Scientist: The target is the AraC-type arabinose-binding/dimerisation domain-containing protein from Actinomycetes, possibly just one domain of it: MSVDPFLLLGASAADLVQAHPVDPGRVRPHRVVDGDGYKIRMLTMDAGSVMREHRAPVPILVQVVAGGIRFRVAGTEHVLSPGGTITVTAGVLHELEADQPSHVLLVLLR

The starting design is a 73-residue minibinder: NPAIDEIKRKIDAKGIQPYVFAAYERPSPDDFYLEIAADAEYLTPEQETALREIYREHKAANPKAEIVLQIDN

A model of the two together, with the target as the first chain:
């Protein structure tokens, strides 16, 4: 018998926030799911933290669950509030900055 | 911060692409926080070994700093 055909990560933003507390002075990547063709991480970012310019080897989807970030890519800055979502092509440099404690869902797509 | 910049230079030189490279400088520049997260699926065995060596070397060289390495899988 196989396990369930689904995994509920949280029924709301509040559930996801409660599951992944922000650590003061830190950015923490929480492993949420390793699925078939995708991986999901929750990035908790304390206020003032910066994920310095970097790139992923696969396409990514970034969604703000709580708080707010400034997302920099291709010479543009996007202010993302809760629900704000952006995708980035594999190998493209990007940077994130959190002005407040933030929860950022990161999906790595094959 | 020259310590953080050196770490990034070594990682970049090996072609390693961490999905997190996050720094937080505290009032003292030698007391910094650095989080490095990578997925082993996107690393060659040589790259994974190199990343762990970079981590160990710089953790030892920066005793006041908090350097964290997370390699998934």
């Amino acid at each position: 018998m196989s396990v369930d055909p689904f995994l509920l990560l949280g029924a709301s933003a509040a559930d996801l926030v409660q599951a992944h507390p922000v650590d003061p002075g830190r950015v923490r990547p929480h492993r949420v799911v390793d699925g078939d063709g995708y991986k999901i991480r929750m990035l908790t970012m304390d206020a003032g933290s910066v994920m310095r310019e970097h790139r992923a080897p696969v396409p990514i989807l970034v969604q703000v669950v709580a708080g707010g970030i400034r997302f920099r890519v291709a010479g543009t800055e996007h202010v993302l509030s809760p629900g704000g979502t952006i995708t980035v092509t594999a190998g493209v440099l990007h940077e994130l900055e959190a002005d407040q404690p933030s929860h950022v869902l990161l999906v790595l797509l094959r | 911060n020259p310590a953080i910049d050196e770490i990034k230079r070594k990682i970049d030189a090996k072609g390693i692409q961490p999905y997190v490279f996050a720094a937080y400088e505290r009032p003292s520049p030698d007391d910094f926080y650095l989080e490095i997260a990578a997925d082993a699926e996107y690393l060659t065995p040589e790259q994974e070994t190199a990343l762990r060596e970079i981590y160990r070397e710089h953790k030892a060289a920066n005793p006041k700093a908090e350097i964290v390495l997370q390699i998934d899988n």

Where do they meet?

Colleague: The binder's first strand pairs with the target's backbone at Val50 and Arg52. Nearby, the target offers nonpolar Val27, Pro29 and Met51, and positively charged Arg26, Lys39 and Arg41. All structures and binding outcomes here come from computation, not measurement.

Scientist: Binder Phe21, in the first strand, pairs with target Arg52's backbone and rests against that residue. How does F21D affect recognition?

Colleague: Predicted recognition looks essentially the same, so the starting sequence remains our working design. Aspartate keeps the backbone bond and leans on target His54 instead, suggesting the ring is dispensable.

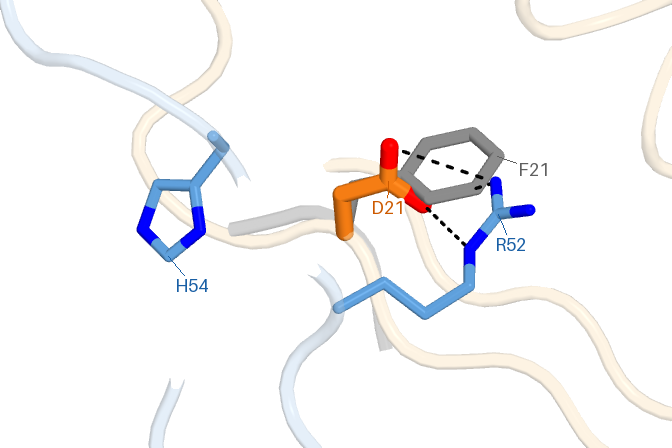
F21D near target Arg52 and His54, with the old side chain gray, the new one orange and target residues blue. Here and below, any dashes link polar atoms that lie close in one sampled model; the description keeps to bonds found in a majority of the models.

Scientist: Binder Glu35, in the second strand, lies against target Pro29. Is E35D an upgrade?

Colleague: No, a predicted downgrade. The shorter aspartate forms a salt bridge with target Arg26 but leaves Pro29, which may be the more valuable contact.

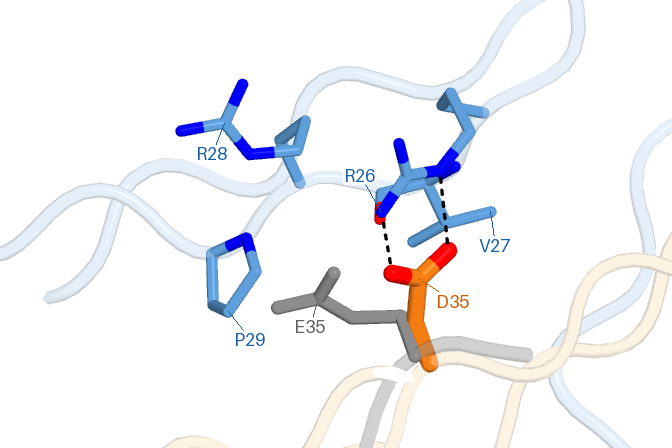
E35D with target Arg26, Val27, Arg28 and Pro29.

Scientist: Back at binder Phe21, beside target Arg52, does F21S favour or disfavour binding?

Colleague: It strongly disfavours predicted binding, and no reliable bound arrangement emerges. Since aspartate is tolerated, losing the ring is not enough to explain this.

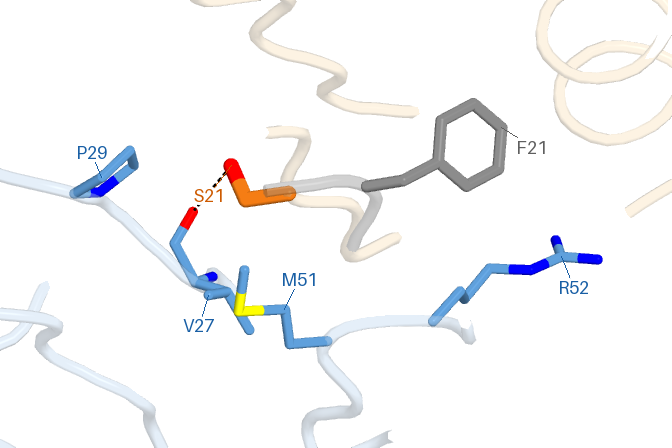
F21S with target Met51 and Arg52.

Scientist: Binder Tyr19, in the first strand, touches target Pro29, Arg41 and Leu106, hydrogen-bonding to Arg41 and, through its backbone, His54. Binder Glu41, in a loop, forms salt bridges with target Lys39 and Arg110. Does Y19F+E41L represent an improvement?

Colleague: No, a predicted regression. Phenylalanine keeps the backbone bond but shifts to target Leu108, while leucine finds no lasting partner. Binder Asp39 also loses target Arg41. Both substitutions remove polar groups facing positive charges, so either could be responsible.

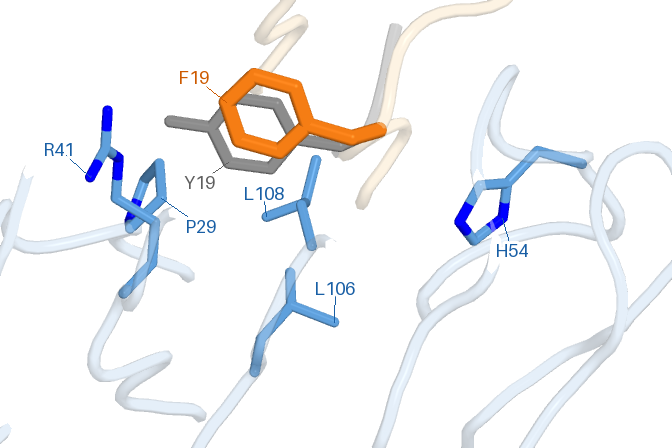
Y19F with target Pro29, Arg41, His54, Leu106 and Leu108.

Scientist: Binder Gln17, in a loop, sits against target Arg55 and Pro57, and first-strand Ala23 pairs with target Val50's backbone. What does Q17M+A23S do to recognition?

Colleague: Predicted recognition improves, and this becomes the working design. Both positions keep their contacts, and binder Tyr42 gains one with target Lys39. Methionine may suit the proline ring and arginine's hydrocarbon stem, though serine could equally contribute.

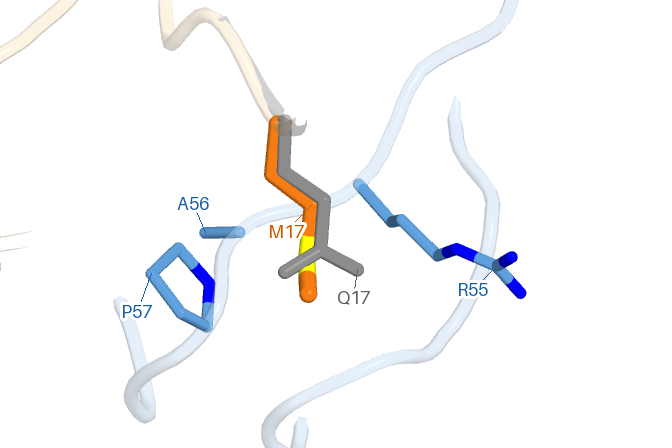
Q17M with target Arg55, Ala56 and Pro57.

Scientist: Binder Tyr19 spans target Pro29, Arg41 and Leu106, and the backbone of the binder's terminal Asn73 hydrogen-bonds to target Arg31. Is Y19E+N73Y an upgrade?

Colleague: No, a modelled downgrade. Glutamate bridges to Arg41 but abandons the nonpolar contacts, and the new tyrosine holds nothing consistently. Binder Asp39 again loses Arg41. Charge may be a poor replacement for the ring at 19, although that substitution is not isolated.

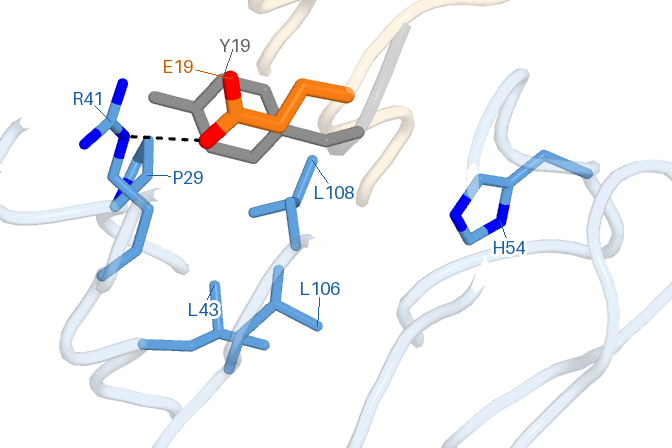
Y19E with target Pro29, Arg41 and Leu106.

Scientist: In the binder's first strand, Ala22 nestles against target Val27 and Met51. Binder Tyr24 covers target Gly25, Gly48 and Ser49 and hydrogen-bonds to Ala47's backbone. Does A22E+Y24F favour binding?

Colleague: It heavily disfavours predicted binding, leaving no credible complex to inspect. Pushing a charge into alanine's nonpolar niche is a plausible cause, but the lost tyrosine hydroxyl could also matter.

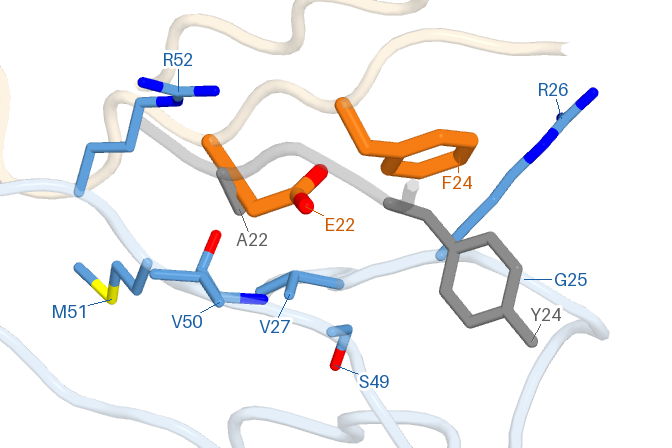
A22E+Y24F with target Gly25, Val27, Ser49 and Met51.

Scientist: Take binder Ala22 again, against target Val27 and Met51, plus third-strand Glu66, which bridges to target Arg26. Is A22T+E66Y an improvement?

Colleague: No, a large predicted regression. Threonine keeps both contacts and hydrogen-bonds to target Val50's backbone, but binder Ser23 loses its pairing there. Tyrosine only grazes Arg26. The branched threonine may disturb the paired strands, with the missing salt bridge another possible cost.

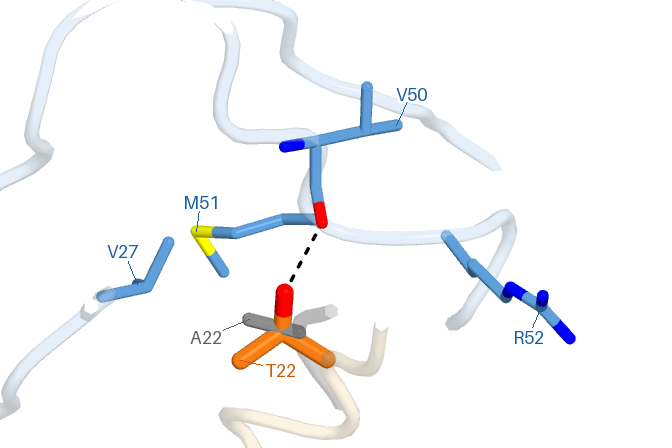
A22T with target Val27, Val50 and Met51.

Scientist: Binder Val20, in the first strand, contacts target Pro29 and Met51, while binder Ser23 pairs with target Val50. How does V20I+S23V affect recognition?

Colleague: Predicted recognition suffers. Isoleucine additionally reaches target Leu43 and valine touches target Arg52, but binder Ile4 loses Arg52 and binder Tyr19 loses target Leu106. The added bulk may displace neighbouring contacts.

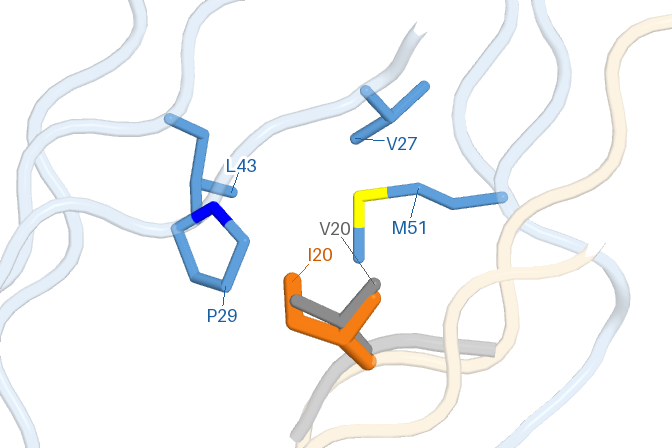
V20I with target Pro29, Leu43 and Met51.

Scientist: Binder Val20 meets target Pro29 and Met51, whereas binder Pro27, in a loop, has no regular target partner. Is V20G+P27S an upgrade?

Colleague: No, a severe predicted downgrade. Glycine just brushes target Met51 and His54, serine stays unengaged, and binder Lys8 loses its hydrogen bond to target Glu53's backbone. Both substitutions could loosen the binder, but their effects cannot be separated.

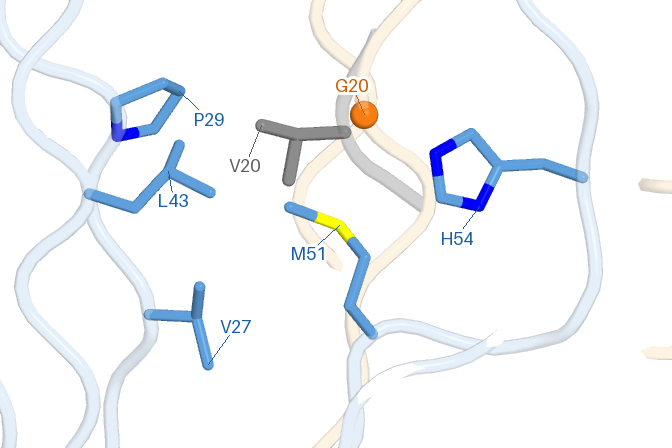
V20G with target Pro29, Met51 and His54.

Scientist: Binder Asp72, in the third strand, forms a salt bridge with target Arg41. Comment on whether D72Y favours binding.

Colleague: It disfavours modelled binding. Tyrosine lies against target Pro29 and Arg31 and hydrogen-bonds to Pro29's backbone, while binder Tyr19 and Gln70 lose their hold on Pro29. It seems to sacrifice a charge pair only to compete with its neighbours.

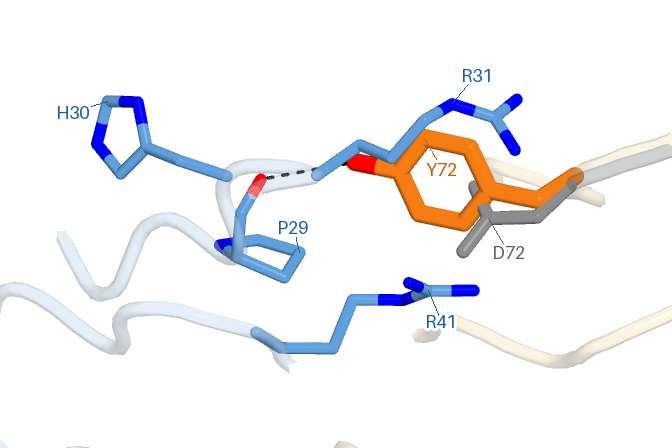
D72Y with target Pro29, Arg31 and Arg41.

Scientist: In the working design, binder Glu35 touches target Pro29 and bridges to target Arg28. Does E35P represent an improvement?

Colleague: No, a computed regression. Proline trades both for target Val27, and binder Gln70's bond to Pro29 disappears. As with aspartate, leaving Pro29 may hurt, and proline also lacks the backbone NH used in strand pairing.

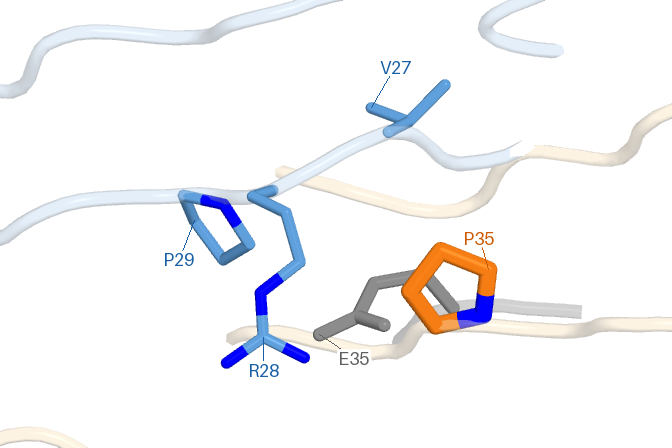
E35P with target Val27, Arg28 and Pro29.

Scientist: Binder Met17 rests on target Arg55 and Pro57, and binder Ser23 pairs with target Val50. Help me understand the effect of M17F+S23D on recognition.

Colleague: Predicted recognition suffers. Those contacts persist, and aspartate even adds a salt bridge with target Arg52, so the contacts leave the decline unexplained.

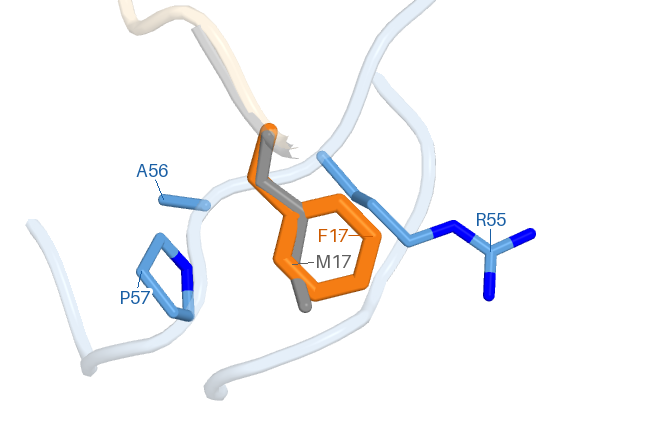
M17F with target Arg55, Ala56 and Pro57.

Scientist: Binder Ala22 sits against target Val27 and Met51. Is A22M alone an upgrade?

Colleague: No, a major predicted downgrade. Methionine extends to target Leu43, Met45 and Val50, but binder Tyr19 and Gln70 lose target Pro29. With glutamate and threonine also appearing in much poorer variants, this position probably has room only for something very small.

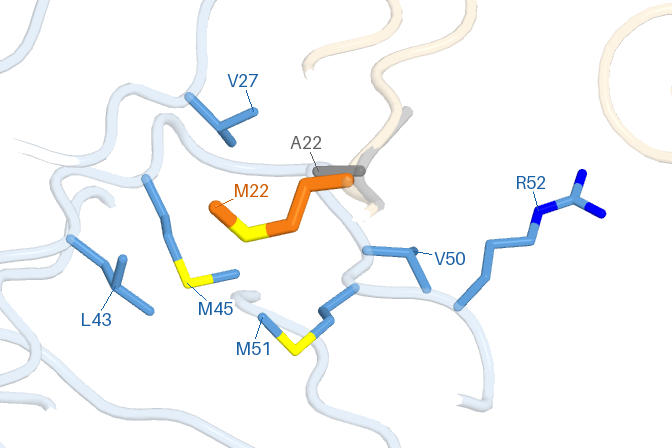
A22M with target Val27, Leu43, Met45, Val50 and Met51.

Scientist: Binder Tyr24 covers target Gly25, Gly48 and Ser49 and bonds to Ala47's backbone. Does Y24R favour or disfavour binding?

Colleague: It favours predicted binding and joins the working design. Arginine preserves all those contacts. Elsewhere, binder Glu35 takes over target Arg26 from binder Glu66 and touches target Val27, while binder Tyr19 reaches target Leu43. A flexible hydrogen-bond donor may fit these target loops better than a rigid ring.

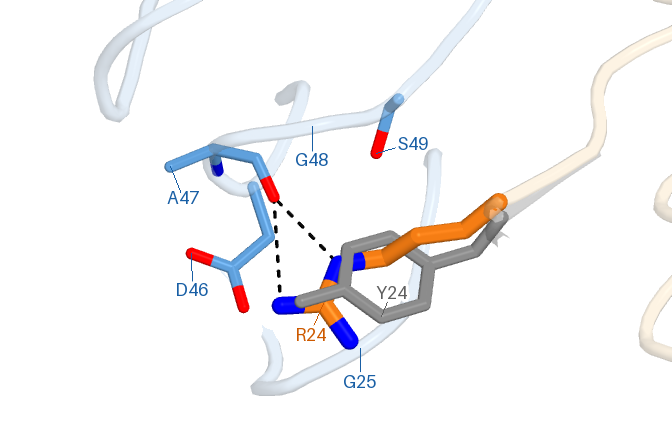
Y24R with target Gly25, Ala47, Gly48 and Ser49.

Scientist: Binder Val20 touches target Pro29 and Met51. Binder Glu35 now lies on target Val27 and Pro29 and bridges to Arg26. Is V20G+E35L an improvement?

Colleague: Yes, a predicted improvement, and both enter the working design. Leucine keeps Val27 and Pro29 without the salt bridge, while glycine only skims target Met51 and His54. Binder Tyr33 gains contact with Val27, and binder Ser23 hydrogen-bonds to target Arg52. Leucine plausibly suits this nonpolar patch, but neither substitution is isolated. Glycine's earlier poor showing alongside P27S suggests that context matters.

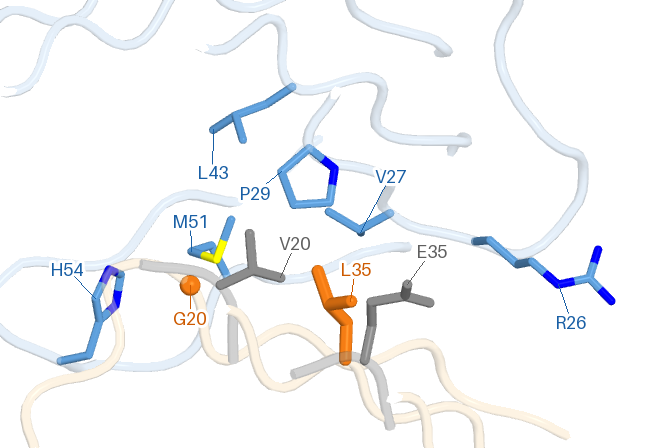
V20G+E35L with target Val27, Pro29, Met51 and His54.

Scientist: Binder Lys14 and Arg56, in the first and second helices, make no lasting target contact. How does K14A+R56E affect recognition?

Colleague: Predicted recognition looks essentially the same, and the pair is not kept. Neither replacement engages the target, which probably explains the indifference.

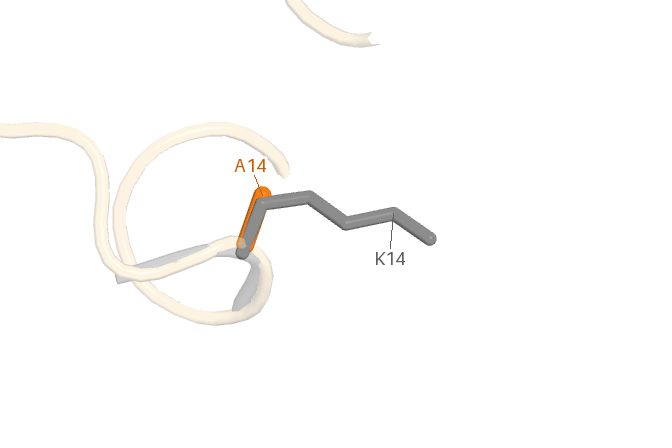
K14A, with no target residue close enough to draw.

Scientist: Binder Asp5, in the first helix, bridges to target Arg52, and binder Asp72 bridges to target Arg41. Is D5P+D72G an upgrade?

Colleague: No, a predicted downgrade. Both salt bridges vanish, with proline scarcely reaching Arg52 and glycine just brushing target Arg31. Those losses could account for it, and proline may also strain the helix.

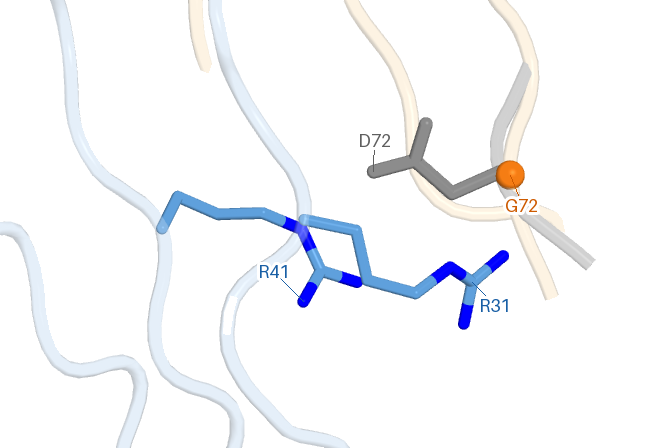
D72G with target Arg31 and Arg41.

Scientist: Which design comes out best overall?

Colleague: The one carrying Q17M+V20G+A23S+Y24R+E35L, with a confidently modelled interface and far better predicted binding than the start: NPAIDEIKRKIDAKGIMPYGFASRERPSPDDFYLLIAADAEYLTPEQETALREIYREHKAANPKAEIVLQIDN

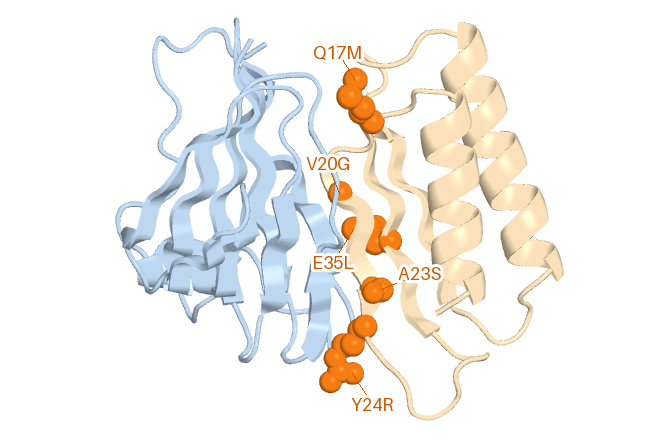
The final complex, with the target pale blue, the binder pale orange and side chains that differ from the start as orange spheres.

Scientist: So what does this target want from a binder?

Colleague: The predictions favour a strand whose positions 21 and 23 pair with target Arg52 and Val50, with tiny Ala22 between them facing target Val27 and Met51. They favour binder Tyr19 across target Pro29, Arg41 and Leu106, and binder Arg24 reaching the backbone of target Ala47. Position 35 seems to need enough reach to cover target Pro29, as leucine does. Binder Met17, Gly20 and Ser23 belong to the best design, but each arrives with a partner, so their individual value is uncertain.

Around that core, the predictions favour keeping acidic side chains near the target's positive charges, most clearly binder Asp72 at target Arg41, and less certainly binder Asp5 at target Arg52 and binder Glu41 at target Lys39. They argue against enlarging binder position 22, serine at 21, aspartate or proline at 35, and adding contacts at the expense of those already around target Pro29.